Student: A tyrosine on one of the target's helices stands out at this site, with a proline just before it and an arginine one turn on. The target is a bacterial thioredoxin domain-containing protein, and the binder is an 82-residue minibinder.

Target sequence: MKYLKILLALVLLSIETQAQKIEDFTLLSVTDKSTFTLSKSKGKYVALHFLLKTECPYCIRHTSEYFEKANSLQNVIQVFIKPDEEKEIKEWVSKLKSSNSLPIYQDLNAKLADQFKIPNGYQFHGQVVHYPAMILLNENGEVVFRYIGKNNSDRFSFDQLKAKIVELDGLK

Starting binder: QNEPPITLEDLESWIRKGLRELEEELEEIERAARSGSGISEAELEQLVQDFEDEVEHFLEQVEQAFESYEKEEYERRHHHHQ

Structure prediction before any mutation:
């Protein structure tokens, strides 16, 4: 194989990393039976919070903070997603300390998390557990930011999201 | 911000619950090891390996939680002293 053919192959393998439009999806809420459909969220940012089966008290407190502060960031739709069965999600919700009740959407067996290429961490009760993540989509449904936690408690804080939104709005 | 601090009682309750869940999983593995379950030896070895990984991960989470607790208590005592 000539060096030119190798260089052409390497250029072709340098796949463009430009944001790609996400295929539409719908999630069902376990807590209030509502739905979230991505195509119906156009015109706002969407923050997809991929939560875990195993959540320590500090993890739960981080989610509670989002619930309390969500009204101060009205141009972002907050979507909280758990991979658990309905009963387990309802038990987890009972531990949240918040005056607000936001829907918890189910992604059973983490199928949507896999579609967003969130890396797997370990096995738990016969299921693959991914790292915690926040995927930020813009007003057109395109991924503009990804935060992948290094461990279960490494989460993108509300204040960090607020600053990220200001940054993104400033680039327009 | 009006979130109450995480207490040792919160951590103890979470750890006790986690340990109970690990005990239940171990009992499920023991039941699967009995004849008549239809599980192969390779499947049983995988269940044991997954259980070991889960225990290790849980202990790491406990360590991280205590580190967070110590950090918050240090900050609280120094602000309280003021």
């Amino acid at each position: 194989m000539k060096y030119l053919k190798i260089l052409l192959a390497l250029v072709l393998l340098s796949i463009e990393t430009q944001a790609q439009k996400i295929e539409d999806f719908t999630l069902l809420s376990v807590t209030d039976k509502s739905t979230f459909t991505l195509s119906k969220s156009k015109g706002k940012y969407v923050a997809l919070h991929f939560l875990l089966k195993t959540e320590c008290p500090y993890c739960i407190r981080h989610t509670s903070e989002y619930f309390e502060k969500a009204n101060s960031l009205q141009n972002v739709i907050q979507v909280f997603i758990k991979p658990d069965e309905e009963k387990e999600i309802k038990e987890w919700v009972s531990k949240l300390k918040s005056s607000n009740s936001l829907p918890i959407y189910q992604d059973l067996n983490a199928k949507l998390a896999d579609q967003f290429k969130i890396p797997n961490g370990y096995q738990f009760h016969g299921q693959v557990v991914h790292y915690p993540a926040m995927i930020l989509l813009n007003e057109n449904g395109e991924v503009v930011f990804r935060y992948i936690g290094k461990n279960n408690s490494d989460r993108f804080s509300f204040d960090q999201l607020k600053a990220k939104i200001v940054e993104l709005d400033g680039l327009k | 911000q009006n979130e109450p601090p995480i207490t040792l009682e919160d951590l103890e309750s979470w750890i006790r619950k986690g340990l109970r869940e690990l005990e239940e999983e171990l009992e499920e593995i023991e039941r699967a090891a009995r004849s008549g379950s239809g599980i192969s030896e390779a499947e049983l070895e995988q269940l044991v390996q997954d259980f070991e990984d889960e225990v290790e991960h849980f202990l790491e989470q406990v360590e991280q939680a205590f580190e967070s607790y110590e950090k918050e208590e240090y900050e609280r005592r120094h602000h309280h002293h003021q």

How do they fit together?

Tutor: The structures, and every gain or loss in binding, are computed predictions that no measurement has confirmed. The binder's N-terminal loop and two helices meet the target around Pro57, Tyr58 and Arg61. The helices also reach the target's Tyr122 to His125, and its Asn151 and Asn152. Each variant is compared with the baseline, the best design so far.

Student: What does I6L+Q61R+E72R do to the starting binder?

Tutor: It is predicted to bind much worse, with no reliable pose. In the baseline, the binder's loop residue Ile6 rests against the target's Pro57, Tyr58 and Arg61. On helix 2, Gln61 hydrogen-bonds to the target's Asn152, and Glu72 forms a salt bridge with the target's Arg61. Arginine at 72 could turn that attraction into repulsion, though any of the substitutions may contribute.

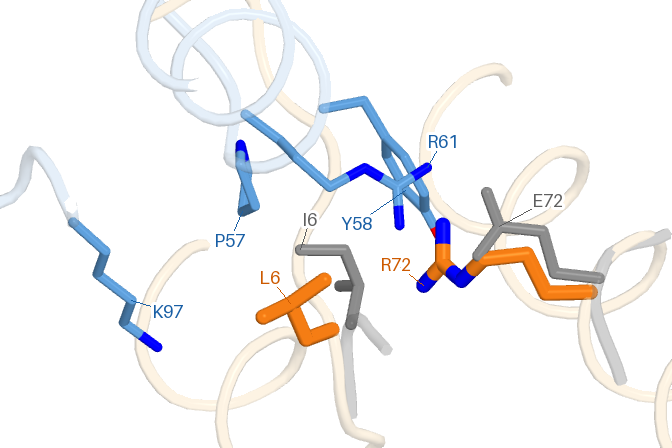
I6L and E72R are laid onto the baseline pose near the target's Pro57, Tyr58 and Arg61, with old side chains gray, new ones orange and target residues blue. Throughout, dashed lines are the polar contacts of just the one model drawn; the discussion ignores those that don't recur across predictions.

Student: How about P4R+E25I+Q64R?

Tutor: This is expected to be a far weaker binder, and its placement is uncertain. The binder's Pro4 only grazes the target's Arg61, but Glu25 on helix 1 hydrogen-bonds to the target's His125, and Gln64 on helix 2 lies against the target's Asn151. Isoleucine cannot make that hydrogen bond, and the added arginines may suit a lysine- and arginine-bearing surface poorly.

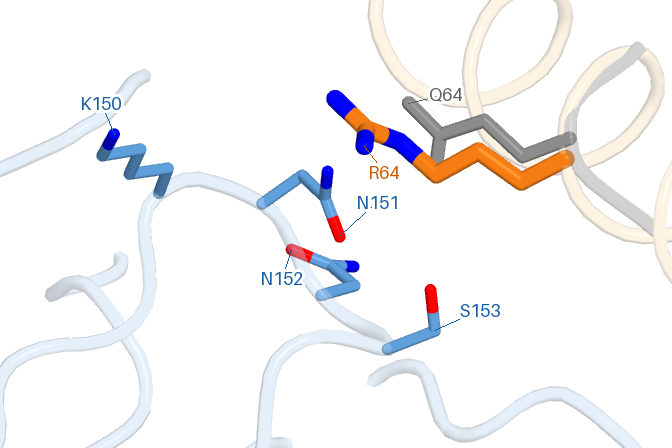
Q64R is laid onto the baseline pose beside the target's Lys150, Asn151, Asn152 and Ser153.

Student: What happens with D10L+A65L?

Tutor: The modelled interaction gets much weaker, leaving no dependable pose. The binder's Asp10, on helix 1, just brushes the target's Pro57, while Ala65, on helix 2, sits against the target's Tyr58. Leucine may be too bulky where alanine fits, or the aspartate's charge may be missed.

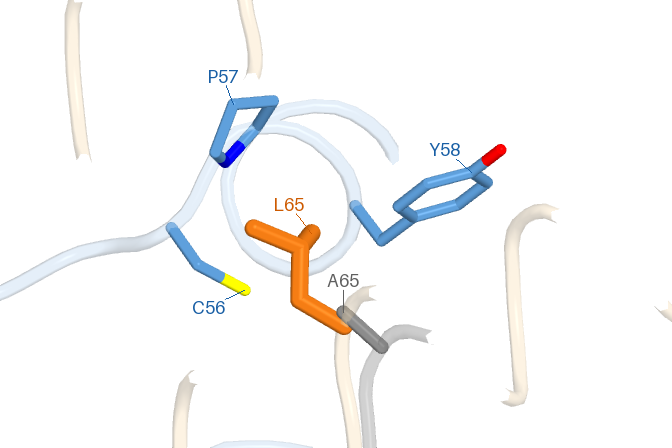
A65L is shown with the target's Cys56, Pro57 and Tyr58.

Student: And Y69H+E72M?

Tutor: That pair is predicted to be severely damaging, and the binder finds no clear position. Its Tyr69, on helix 2, hydrogen-bonds to the target's Tyr58 through the backbone, which histidine could in principle also do. Methionine at 72, however, cannot form the salt bridge with the target's Arg61. That is a plausible cause, but it isn't isolated.

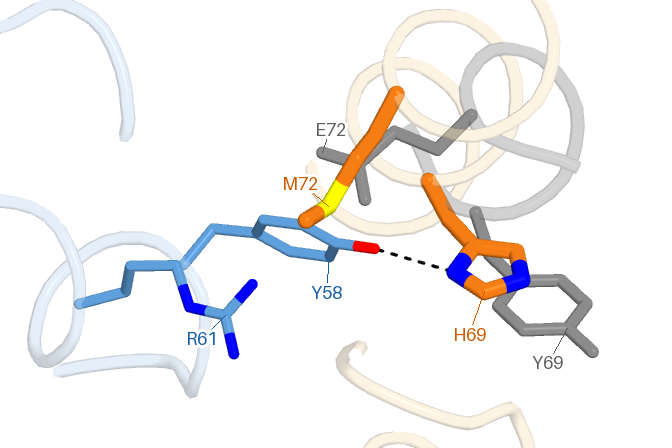
Y69H and E72M appear next to the target's Tyr58 and Arg61.

Student: What comes of H57N+E72S?

Tutor: It is predicted to weaken binding. Asparagine at position 57, on binder helix 2, keeps the histidine's hydrogen bonds to the target's Tyr122 and Asn152 and its packing against Tyr122. Serine at 72 gives up the salt bridge and only skims the target's Tyr58, and the binder's Ala65 slips off that ring too. New packing on the target's Tyr122 and Phe124 apparently doesn't compensate, so I suspect the lost charge pair.

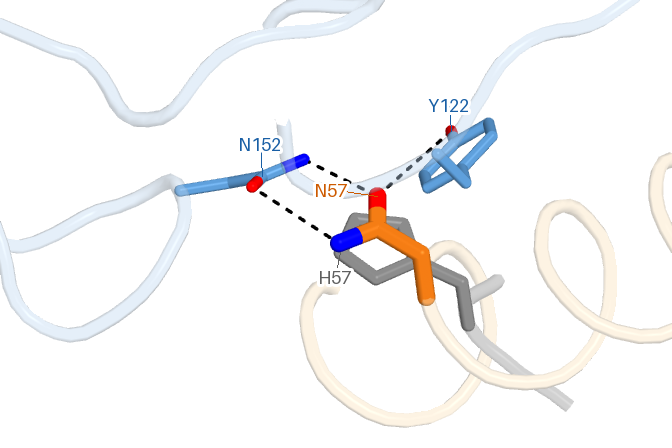
H57N is drawn with the target's Tyr122 and Asn152.

Student: How does E25W+E72Y fare?

Tutor: It is predicted to bind far worse, without a trustworthy pose. Aromatic rings replace the binder glutamates that engage the target's His125 and Arg61. Rings can stack against such residues, but here they seem a poor exchange for carboxylates.

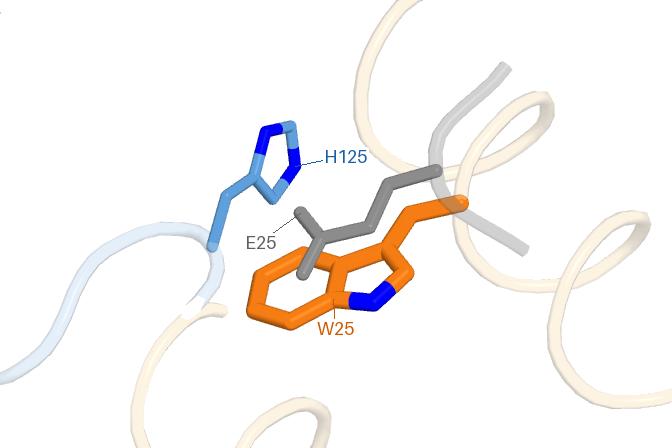
E25W is shown beside the target's His125.

Student: What about I6T+E25Y?

Tutor: Binding is predicted to weaken sharply, and no convincing pose emerges. Threonine is branched like the binder's Ile6, but offers less hydrophobic surface to the target's Pro57 and Tyr58. Tyrosine also removes the carboxylate beside the target's His125. Either loss could matter.

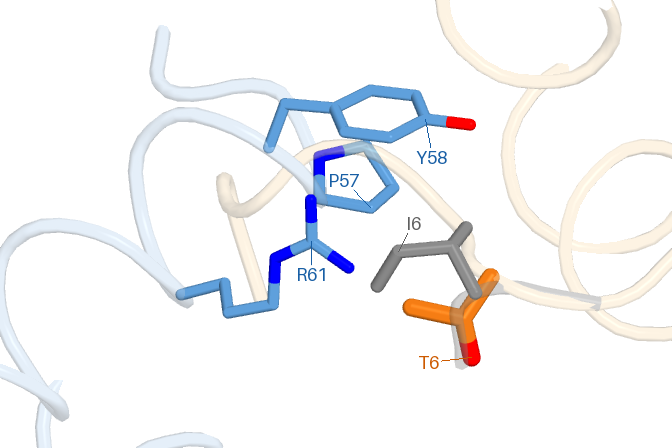
I6T is laid onto the baseline pose by the target's Pro57, Tyr58 and Arg61.

Student: What is the result of E3R+S68I?

Tutor: The modelled interaction gets stronger, and this becomes the baseline. The binder's loop residue Glu3 lies against the target's Arg61. Arginine keeps that packing, despite the like charges, and reaches the target's Glu65 to form a salt bridge. On helix 2, isoleucine at 68 meets the target's Tyr58 as serine does, but with more hydrophobic surface. Both look helpful, and their shares can't be separated.

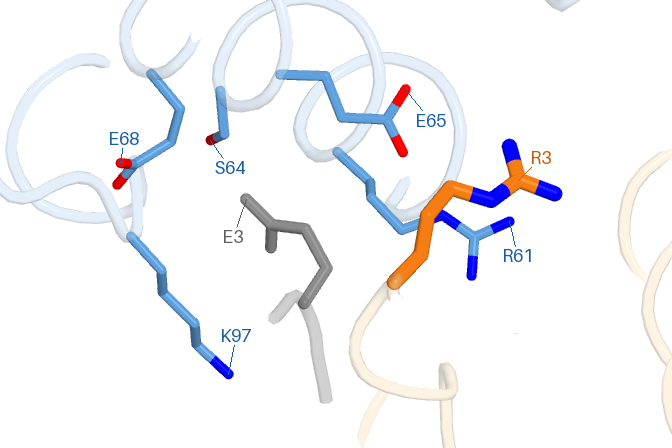
E3R is shown among target residues including Arg61, Glu65 and Lys97.

Student: From that baseline, what does D50L+E54I do?

Tutor: It is expected to be a much weaker binder. Both positions are on binder helix 2, and 50 hardly reaches the target's Gln123 with either side chain. The binder's Glu54 leans on the target's Phe124 and hydrogen-bonds to the backbone of His125. Isoleucine packs against Tyr122 and Phe124 but loses that bond, suggesting that hydrophobic contact can't replace it. A backbone hydrogen bond from the binder's Pro4 to the target's Arg61 also disappears.

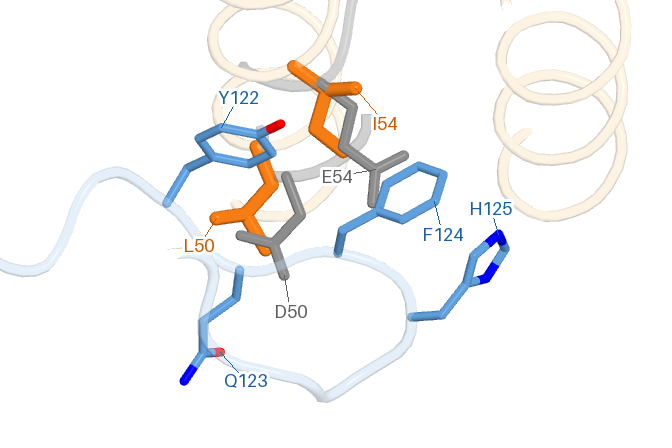
D50L and E54I face the target's Tyr122, Gln123, Phe124 and His125.

Student: And W14I+E54S+H57L?

Tutor: These are predicted to be highly damaging together, with no settled pose. The binder's Trp14, on helix 1, covers the target's Cys56 and Pro57, and isoleucine is much smaller. Serine at 54 is probably too short to reach the target's His125 backbone, and leucine at 57 removes the ring lying against the target's Tyr122. The blame can't be apportioned.

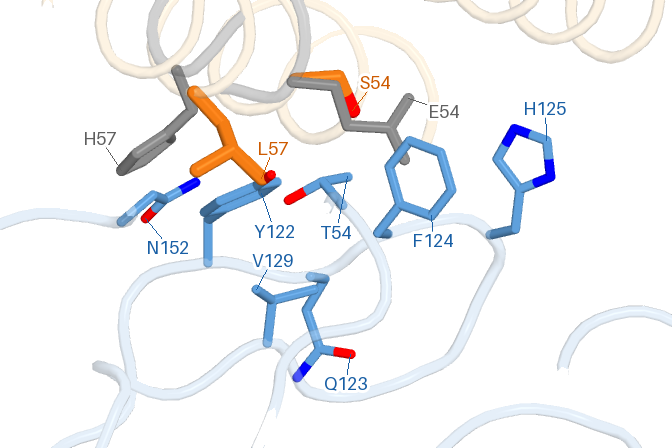
E54S and H57L are laid onto the baseline pose near the target's Tyr122, Phe124, His125 and Asn152.

Student: How does D53E+E54D compare?

Tutor: It is predicted to be tolerated, with about equal binding, so the baseline stays. The binder's Asp54 keeps the hydrogen bond to the target's His125 backbone and packs against Phe124 and His125. Its neighbor Glu53 rests on the target's Gln123, whereas Asp53 only brushes Tyr122, and the binder's His57 gains a hydrogen bond to the target's Thr54. A carboxylate of either length seems to serve at binder position 54.

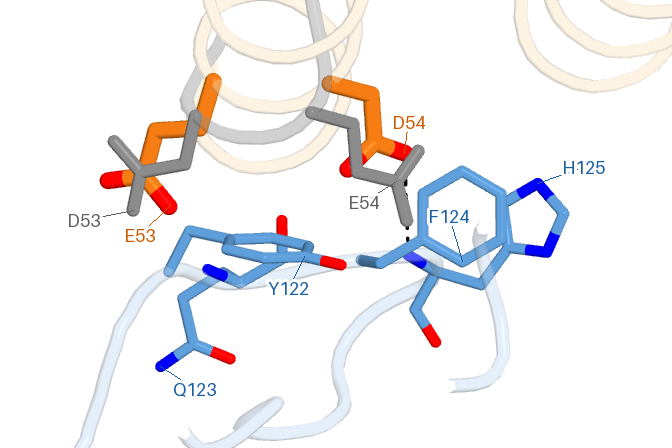
D53E and E54D are drawn with the target's Tyr122 through His125.

Student: What does P4N+I6S+Q64S give?

Tutor: A far weaker predicted binder, whose pose is unresolved. Serine at 6 removes most of the hydrophobic side chain facing the target's Pro57, Tyr58 and Arg61, and serine at 64 may fall short of the target's Asn151. Replacing the binder's Pro4 could also loosen the loop where its backbone bonds to the target's Arg61.

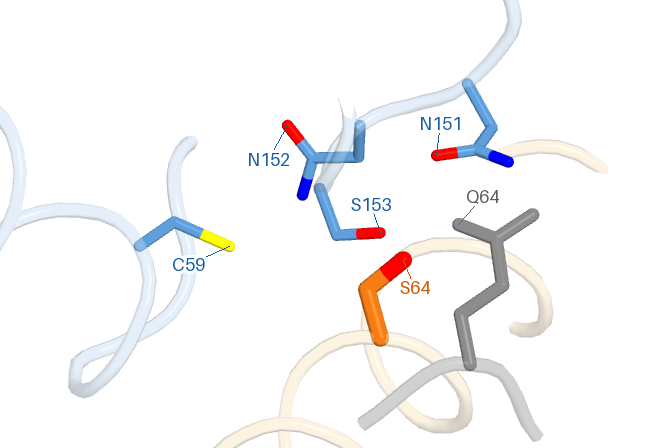
Q64S is shown near the target's Cys59, Asn151, Asn152 and Ser153.

Student: What about E21D+Q61E+A65N?

Tutor: This variant is predicted to bind better and takes over as the baseline. The binder's Glu61 keeps the glutamine's hydrogen bond and packing with the target's Asn152. Its Asn65 touches the target's Cys56 as well as Tyr58, so this position has room for more than alanine. On helix 1, shortening Glu21 to aspartate ends a faint contact with the target's Phe124 and His125. The binder's Lys17 also no longer sits close to the like-charged Lys95 of the target. The extra packing and eased repulsion may both help.

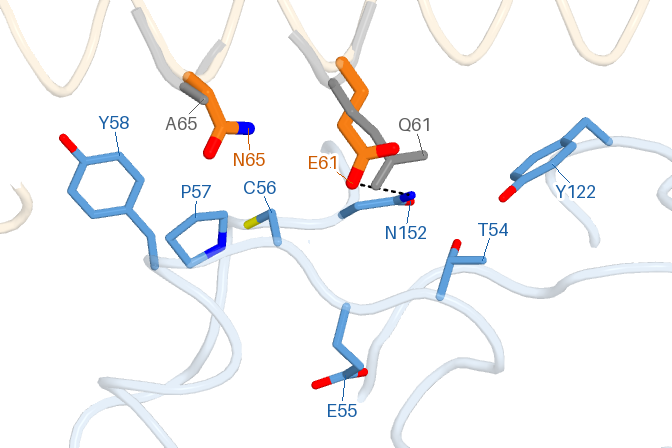
Q61E and A65N appear with target residues including Cys56, Tyr58, Tyr122 and Asn152.

Student: And P4I+K17E on top of that?

Tutor: The pair is predicted to strengthen binding, so it joins the baseline. The binder's Pro4 by now only grazes the target's Arg61, whereas Ile4 makes a backbone hydrogen bond to it and packs against the target's Lys97. On helix 1, Lys17 has only glancing contact with the target's Glu91 and Lys95, while Glu17 forms a salt bridge with Lys95. Each offers a reasonable explanation, but neither appears alone.

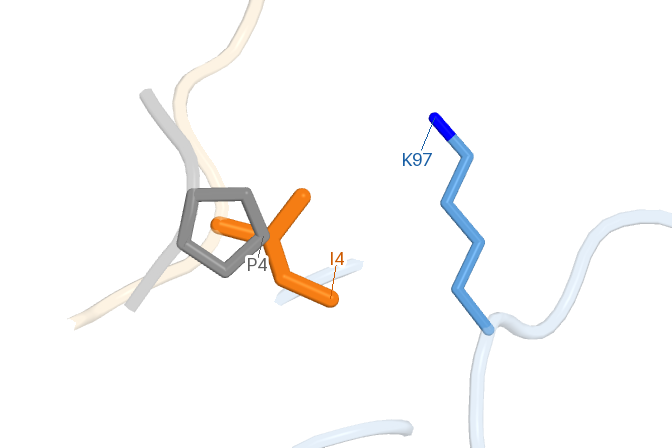
P4I is shown beside the target's Lys97.

Student: How does I6V+E70L do?

Tutor: It is predicted to bind much worse, with no credible pose, and the baseline stands. The binder's Glu70, on helix 2, makes no consistent contact with the target, so suspicion falls on trimming Ile6 where it meets the target's Pro57, Tyr58 and Arg61. That is a large effect for one methyl group, and leucine at 70 could be acting indirectly.

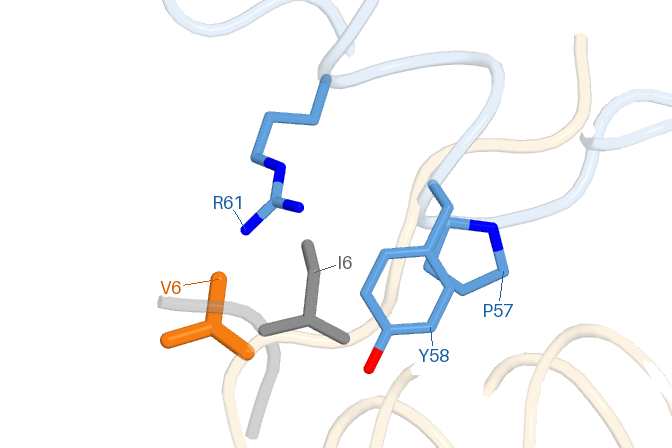
I6V is laid onto the baseline pose against the target's Pro57, Tyr58 and Arg61.

Student: Which design comes out best overall?

Tutor: The one carrying E3R+P4I+K17E+E21D+Q61E+A65N+S68I. It is predicted to bind far better than the start, and its modelled interface is confident.

Final binder: QNRIPITLEDLESWIREGLRDLEEELEEIERAARSGSGISEAELEQLVQDFEDEVEHFLEEVEQNFEIYEKEEYERRHHHHQ

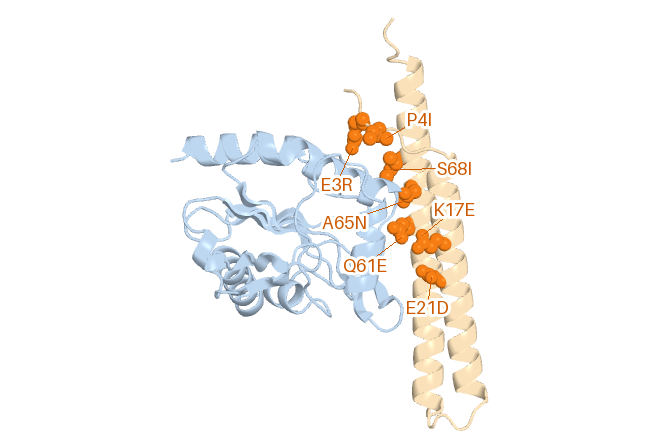
The whole final complex shows the target in pale blue and the binder in pale orange, with side chains that differ from the start as orange spheres.

Student: So what does this target want from a binder?

Tutor: The predictions favor close packing around the target's Cys56, Pro57 and Tyr58, supplied by the binder's Ile6, Leu11, Trp14, Asn65 and Ile68, with a backbone hydrogen bond from Tyr69. Around that patch they favor matched charges: the binder's Glu72, Glu17 and Asp10 pair with the target's Arg61, Lys95 and Lys97, respectively, and its Arg3 with the target's Glu65. The binder's Ile4 adds packing against Lys97.

Across the rest of the site, they favor a carboxylate at binder position 54 for the target's His125 backbone, Glu25 beside that histidine, and His57 against the target's Tyr122. The binder's polar Glu61 and Gln64 meet the target's Asn152 and Asn151.

They disfavor replacing the binder's Ile6, even conservatively, removing its acid at 25, 54 or 72, and possibly putting leucine at 65. Every variant combines substitutions, so these preferences for single positions remain inferences.